# Mutating an antibody Fv against a Nitrospira AraC/XylS-type protein

The target is the HTH araC/xylS-type domain-containing protein from Nitrospira sp. KM1.

Target sequence (residues cited without a prefix): MGIPFSQYLTSIRITKAKLLLTGEGLSVTDVATMLGFSDSFAFSHFFKRIEGCSPSAFKRRQTSRYDLNYKMMAL

Starting Fv (heavy chain H: and light chain L:, each numbered sequentially): VH: EVQLVESGGDLVKPGGSLKLSCAASGFPFSVYYMSWVRQTPDKRLEWVATIKHDGSSTYYPDTVKGRFTISRDNAKNTLYLQMSSLKSEDTAMYYCTRALYFGDGKWIIFSYWGQGTSVTVSS VL: NIMMTQSPSSLAVSAGEKVTMNCKSSQSLLNSKIKKNLLAWYQQKPGQSPKLLIYWASSRRSGVPDRFTGSGSGTDFTLTISSVQTEDLAVYYCHQGLSISSSTFGGGTKLEIK

Here is the predicted structure of the unmutated complex.
Amino acid sequence: MGIPFSQYLTSIRITKAKLLLTGEGLSVTDVATMLGFSDSFAFSHFFKRIEGCSPSAFKRRQTSRYDLNYKMMAL
Amino acid sequence: EVQLVESGGDLVKPGGSLKLSCAASGFPFSVYYMSWVRQTPDKRLEWVATIKHDGSSTYYPDTVKGRFTISRDNAKNTLYLQMSSLKSEDTAMYYCTRALYFGDGKWIIFSYWGQGTSVTVSS
Amino acid sequence: NIMMTQSPSSLAVSAGEKVTMNCKSSQSLLNSKIKKNLLAWYQQKPGQSPKLLIYWASSRRSGVPDRFTGSGSGTDFTLTISSVQTEDLAVYYCHQGLSISSSTFGGGTKLEIK
Repeated sequence: MGIPFSQYLTSIRITKAKLLLTGEGLSVTDVATMLGFSDSFAFSHFFKRIEGCSPSAFKRRQTSRYDLNYKMMAL
Repeated sequence: EVQLVESGGDLVKPGGSLKLSCAASGFPFSVYYMSWVRQTPDKRLEWVATIKHDGSSTYYPDTVKGRFTISRDNAKNTLYLQMSSLKSEDTAMYYCTRALYFGDGKWIIFSYWGQGTSVTVSS
Repeated sequence: NIMMTQSPSSLAVSAGEKVTMNCKSSQSLLNSKIKKNLLAWYQQKPGQSPKLLIYWASSRRSGVPDRFTGSGSGTDFTLTISSVQTEDLAVYYCHQGLSISSSTFGGGTKLEIK
């Protein structure tokens, strides 16, 4: 692993978020709850900081991609 | 696109055994809990088995515990259900399902379902 | 073991009418940590497998039309279709997923279009 532990954890969290938003078709608010954010604003801020777009905008795009190296994560 | 394709359903006699398979594609199979849910001839739905994403834990209702074994091969993207000591009440359409599982093991939802494979247990 | 009871067992309505069907659980489905009811609704059209419509009692999955509304809390839940379309002909199942080792379905409500 060639990246800081905090960047690795962020990469896992963002990958889970993407899968729940598009792979499962869940609402932004519910994904925030599932990932343990205090509210959807906190989740949206986190997501936008990493992805450069809001979770809602990401969910609307049908061309989403995500990192399949997360296969140790449970959903 | 998500696909779940079940196979292996057949006509068997009471006391017999059968192994069902489910080929998965279009999603990262190895990160999902997977389940089997069956639909009996009267159209009732009954959960049958669940397996953790890495295969380390399995769960069954009392109706099939000790007779059915769920397993998975993540290298082949395949889910299995080994059934033994089959009874007439096991007659059903068996669905492979993708399970959304969250919390510390507290919640489950069956987010995608295959087309099913038919099992008939009759003399 | 949590019993799930659906009513009515069947009903028939004209297209455009409002439909309400009920689901009752033998114990509360409310999870106090996340403040969500662990109740889902599935739709099974003739000749098809079930499809998830509603999770957490009231959350619509992406692609589910706005005419489908889930409501209720605790032990009493309702699925409402505000203006029934001909393609809504199906059996609707409620489901509790309270734990990974406890998962039960209601007996279903068959919706027919006159």

All structures and binding effects here are computed predictions, and none has been measured.

Round 1. The starting Fv is the template for H:S111T/L:Y55A. H:S111 hydrogen-bonds to E24, while the framework residue L:Y55 lies against L26 and D30 and hydrogen-bonds to D30 and the S27 backbone. Relative to the template, the pair is predicted to strongly disfavor complex formation. No reliable pose emerges. Removing the tyrosine's ring and hydroxyl seems a likelier cause than adding a methyl to the serine.

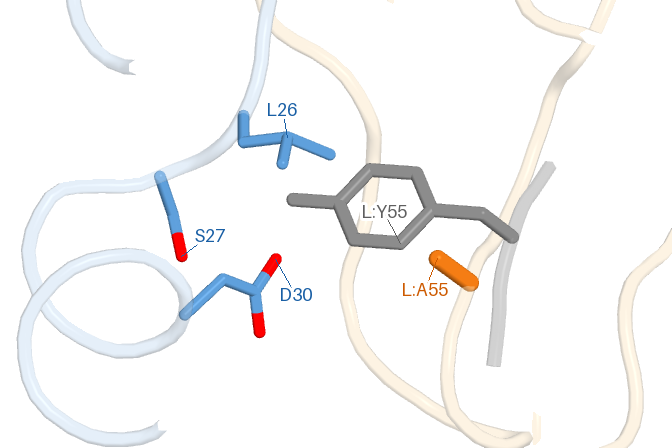
L:Y55A beside L26, S27 and D30, with the old side chain gray, the new one orange and target residues blue. Each close-up shows one of several predicted models, with close polar atoms joined by dashes; a bond that most other predictions lack is treated as absent in the text.

Round 2. H:P28S/H:Y33W alters CDR-H1, where the proline rests on L19, Y66 and Y70 and the tyrosine grazes L75. The model reports impaired binding. Neither new residue keeps a steady contact, and a small polar serine probably cannot replace the proline's nonpolar surface.

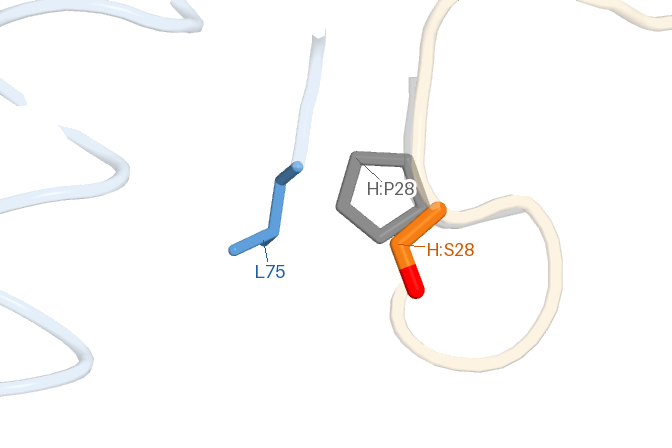
H:P28S, shown with target L75.

Round 3. L:S59A/L:S62K replaces two CDR-L2 serines. L:S59 hydrogen-bonds to D30, and L:S62 to K59 and the G25 backbone. As modeled, the pair appears to impair binding. The alanine only brushes D30 and the lysine G25, and L:Y55 loses its bond to S27. Alanine has no hydroxyl to offer D30, and the lysine may be repelled by K59.

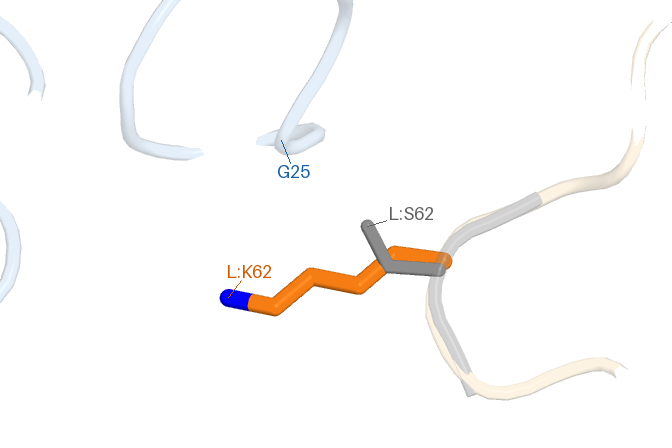
L:S62K beside target G25.

Round 4. H:V31S/H:Y32I/L:Y55Q spans both chains. H:V31 contacts Y70 and the L75 backbone, H:Y32 bonds to E24 and touches L75, and L:Y55 holds L26, S27 and D30. Against the template, predicted complex formation is heavily disfavored. The Fv finds no dependable pose, plausibly because two tyrosines that both pack and hydrogen-bond disappear together.

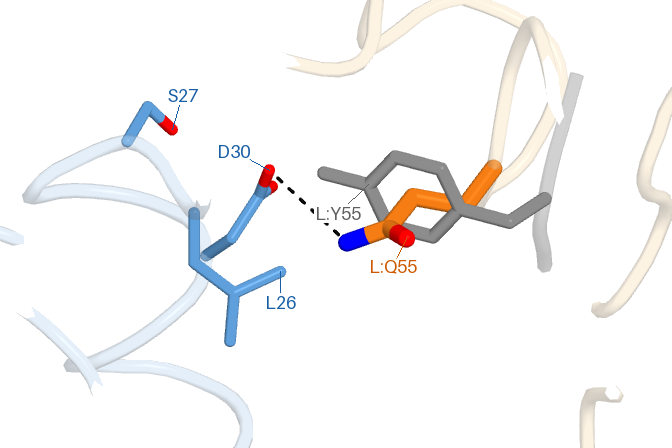
L:Y55Q with target L26, S27 and D30.

Round 5. H:S111T/L:S62D changes the serine bonded to E24 and the one bonded to G25 and K59. The model returns improved binding, and this becomes the template. H:T111 keeps the E24 bond and adds packing there, although H:Y32 lets go of E24. L:D62 retains the backbone pairing with G25 and forms a salt bridge with K59. Either could explain the gain, and the threonine's presence here points to L:Y55A as the problem in round 1.

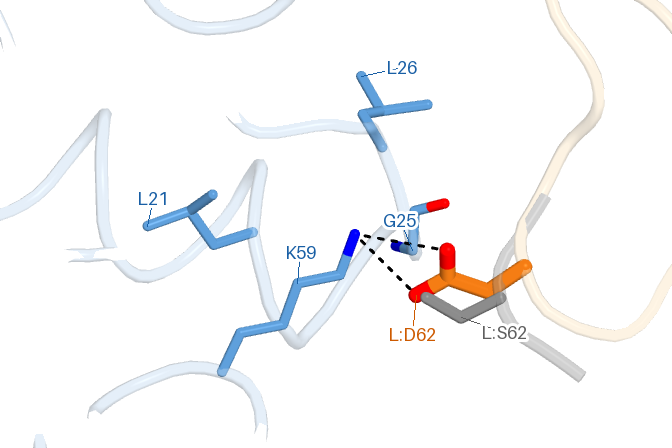
L:S62D with target L21, G25, L26 and K59.

Round 6. In L:I34V/L:Y55W, the isoleucine sits on T33, and the tyrosine now reaches M34 as well as L26, S27 and D30. The modeled pair appears to weaken binding. L:W55 preserves the packing but neither hydrogen bond, and L:V34 falls short of T33. An aromatic ring alone may be insufficient at L:55, though the valine could share the blame.

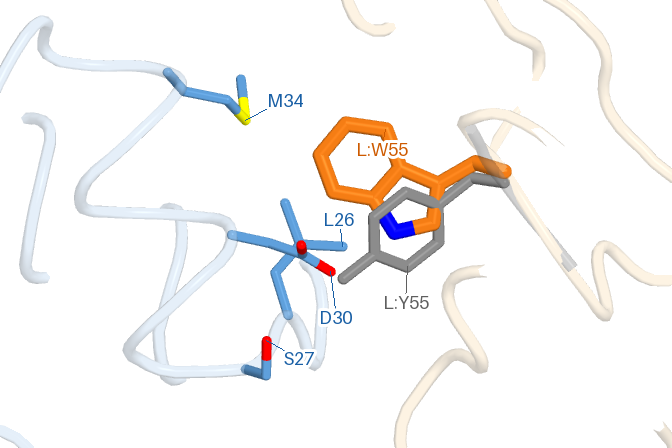
L:Y55W with target L26, S27, D30 and M34.

Round 7. H:F102L/H:I109L lies in CDR-H3, where H:F102 leans on M34 and H:I109 has no steady target contact. Relative to the template, predicted complex formation seems about the same, and the pair is not kept. H:L102 still meets M34 and H:L109 stays clear, suggesting that an aliphatic side chain serves the methionine about as well as a ring.

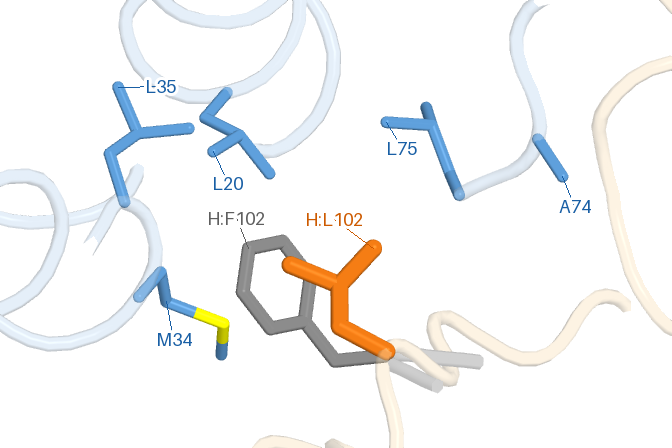
H:F102L among target L20, M34, L35, A74 and L75.

Round 8. H:V31Q/H:R98K changes a valine contacting Y70, M73 and L75, and an arginine that salt-bridges E24 and bonds to the G23 backbone. The computed result is improved binding, and both mutations enter the template. H:Q31 leaves the target's C-terminal stretch for the helical L19, where H:Y32 joins it. H:K98 keeps the E24 bridge, L:R61 loses its own, and H:Y112 takes over the G23 bond. The helix may offer CDR-H1 a firmer seat, but neither mutation is isolated.

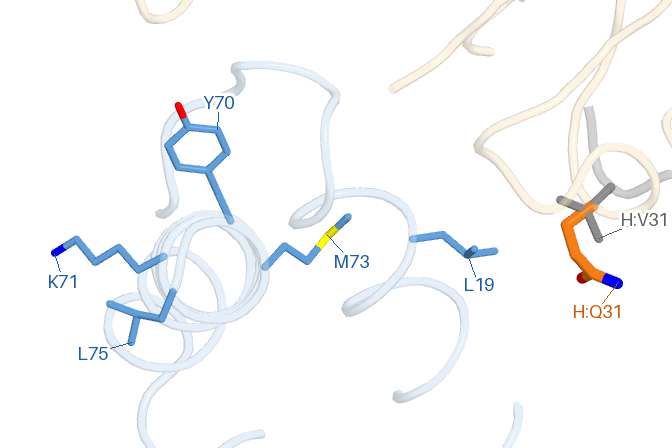
H:V31Q with target L19, Y70, M73 and L75.

Round 9. H:W107Y/H:Y112L/L:Y55E alters the tryptophan on M34, the tyrosine bonded to G23 and the tyrosine bonded to S27 and D30. In the model, the combination appears to impair binding severely. There is no trustworthy pose to inspect, but a carboxylate beside D30 would probably be repelled, compounding the loss of aromatic packing.

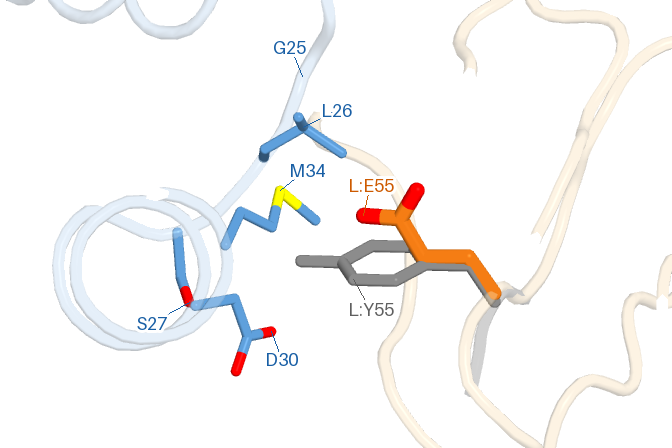
L:Y55E laid onto the template's pose, with target L26, S27, D30 and M34.

Round 10. In H:Y32T/L:Y55F/L:R60H, the heavy-chain tyrosine holds L19, the light-chain tyrosine bonds to S27 and D30, and the arginine skims G25. Compared with the template, the trio is predicted to disfavor complex formation. H:T32 loses L19, L:H60 only grazes D30, and L:F55 packs without hydrogen-bonding. L:S59 also releases D30. The missing hydroxyl at L:55 and the lost L19 contact are both plausible costs.

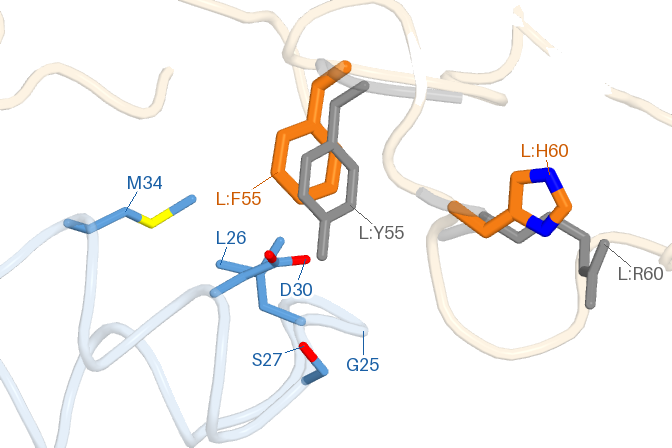
L:Y55F/L:R60H with target G25, L26, S27, D30 and M34.

Round 11. L:Y55W/L:R61N replaces that same light-chain tyrosine and an arginine that bonds to the E24 backbone and lies against G25. The model gives greatly impaired binding. No convincing pose remains. Tryptophan came with less damage in round 6, so shortening L:R61 probably adds to it, although the template has since changed.

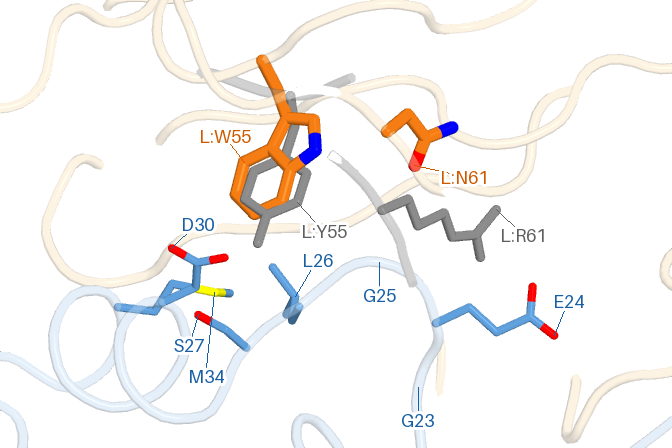
L:Y55W/L:R61N with target G23 through S27, D30 and M34.

Round 12. H:Q31V/L:D62S restores two starting residues, replacing the glutamine on L19 and the aspartate paired with K59. The modeled reversion appears to weaken binding. CDR-H1 returns from L19 to Y70, M73 and L75, while L:S62 holds G25 without the salt bridge. The L19 seat, the charge pair or both therefore seem to matter.

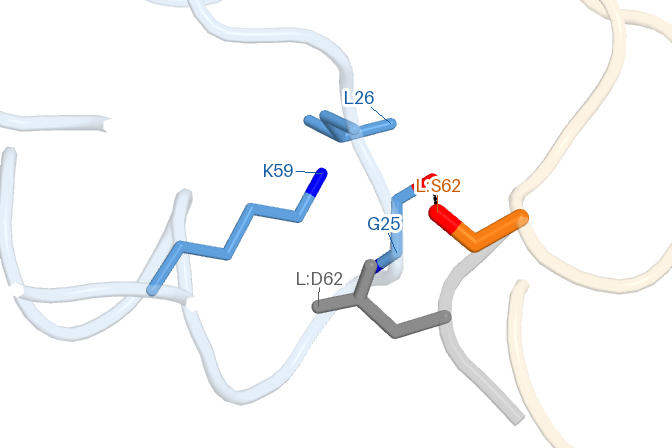
L:D62S with target G25, L26 and K59.

Round 13. H:G105Q/H:I109L/L:L38V changes three residues with no steady target contact. Relative to the template, it is predicted to favor complex formation, and all three are carried forward. H:Q105 lies against M34 and hydrogen-bonds to the T33 and M34 backbone, while L:I34 slips off T33. The other two mutated residues remain out of contact. Glutamine's amide engaging the helix end is the likeliest gain, though its partners could help indirectly.

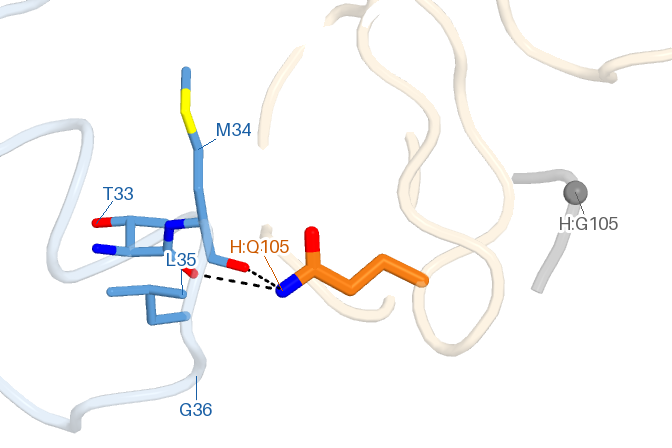
H:G105Q with target T33, M34, L35 and G36.

Round 14. H:T111F/L:I34M replaces the threonine bonded to E24 and the isoleucine grazing T33. The model's output is impaired binding. The pose shifts, with H:F111 moving to L26 and L:M34 only brushing T33 and M34. A bulky ring unable to hydrogen-bond probably suits E24 poorly, even though H:Y32 picks up a bond to it.

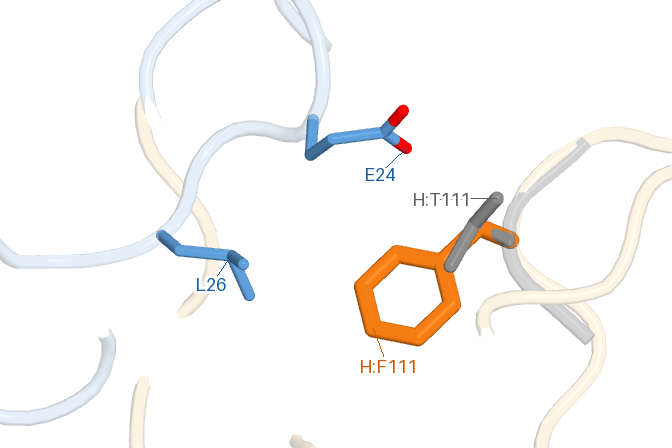
H:T111F with target E24 and L26.

Round 15. H:Y32F/H:T111H changes the tyrosine bonded to the L19 backbone and the threonine on E24. As modeled, the pair appears to impair binding sharply. H:F32 scarcely reaches L19. H:H111 does hydrogen-bond to E24, but H:L100 loses L20 and E24, and H:Y112 its packing against G23. The larger histidine may disturb these neighbors, adding to the cost of the missing hydroxyl.

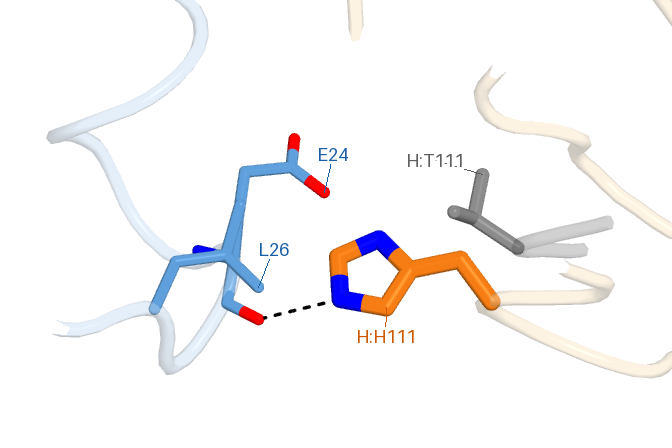
H:T111H with target E24 and L26.

Round 16. In H:L100V/H:F102L/H:F110Y, H:L100 contacts L20 and E24, H:F102 contacts L20 and M34, and H:F110 has no steady target partner. Predicted complex formation seems essentially unaffected, and the template stands. H:V100 keeps only E24, H:L102 adds K16, and H:Y110 stays clear, while H:Q105 and L:Y55 lose packing against M34. Gains and losses may cancel.

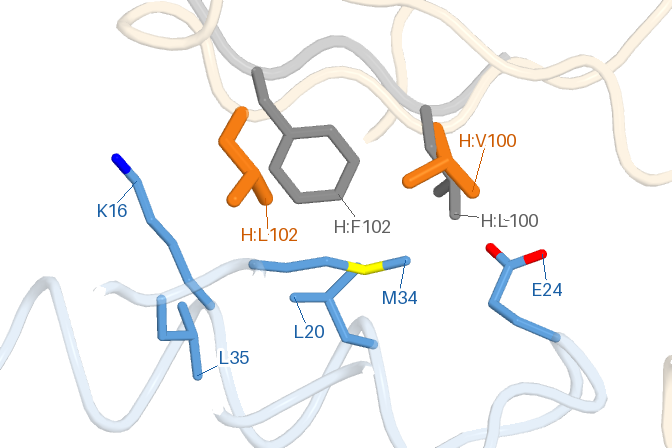
H:L100V/H:F102L with target K16, L20, E24 and M34.

Round 17. H:F102L/H:F110Y again changes the phenylalanine on L20 and M34 and the one out of contact, leaving H:L100 in place. The model reports roughly unaltered binding, so neither is adopted. H:L102 now contacts only M34, which suggests that the K16 contact is incidental and that H:102 tolerates either hydrophobic residue.

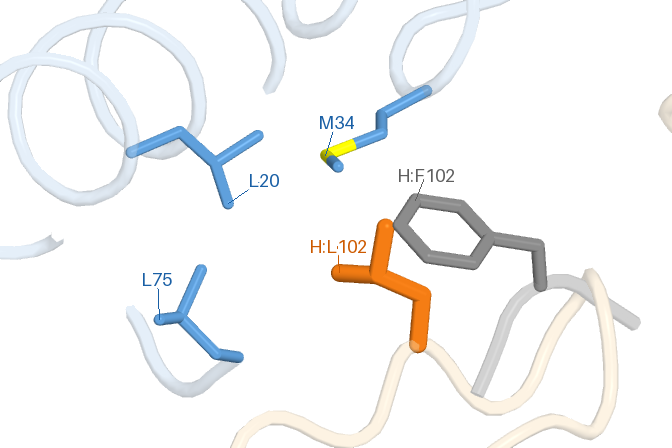
H:F102L with target L20, M34 and L75.

The best design is the template from round 13, carrying H:V31Q/H:R98K/H:G105Q/H:I109L/H:S111T/L:L38V/L:S62D. It is predicted to bind far better than the starting Fv, with a confidently modeled interface.

Final Fv: VH: EVQLVESGGDLVKPGGSLKLSCAASGFPFSQYYMSWVRQTPDKRLEWVATIKHDGSSTYYPDTVKGRFTISRDNAKNTLYLQMSSLKSEDTAMYYCTKALYFGDQKWILFTYWGQGTSVTVSS VL: NIMMTQSPSSLAVSAGEKVTMNCKSSQSLLNSKIKKNVLAWYQQKPGQSPKLLIYWASSRRDGVPDRFTGSGSGTDFTLTISSVQTEDLAVYYCHQGLSISSSTFGGGTKLEIK

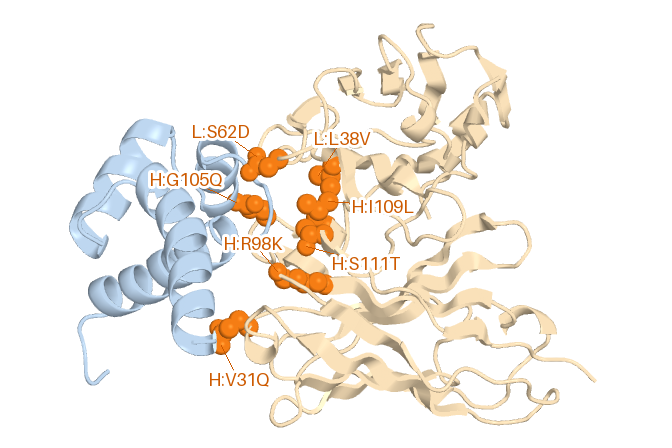
The final complex, with the target pale blue, the Fv pale orange and side chains that differ from the start as orange spheres.

The predictions favor a binder that grips the G23 to S27 loop and its flanking helices. On the light chain, that means tyrosine at L:55, with its ring against L26, D30 and M34 and its hydroxyl available to S27 and D30. Every replacement fares worse, although each comes with other mutations. Around it, the favored design has an aromatic L:W56 on the helix, a hydroxyl at L:59 for D30, the long L:R61 reaching the E24 backbone, and aspartate at L:62 opposite K59.

On the heavy chain, the predictions favor meeting E24 with a positive charge at H:98 and a compact threonine at H:111. Glutamine and tyrosine at H:31 and H:32 sit on L19, while H:Y112 and H:Q105 bond to the backbone at G23 and at T33 and M34, respectively. Hydrophobic side chains at H:100, H:102 and H:107 cover L20 and M34, with some latitude in size at the first two. The changes to avoid, judging from mutations made in combination, are losing tyrosine at L:55 or H:32, placing a ring at H:111 or a lysine at L:62, and trimming L:S59 or L:R61.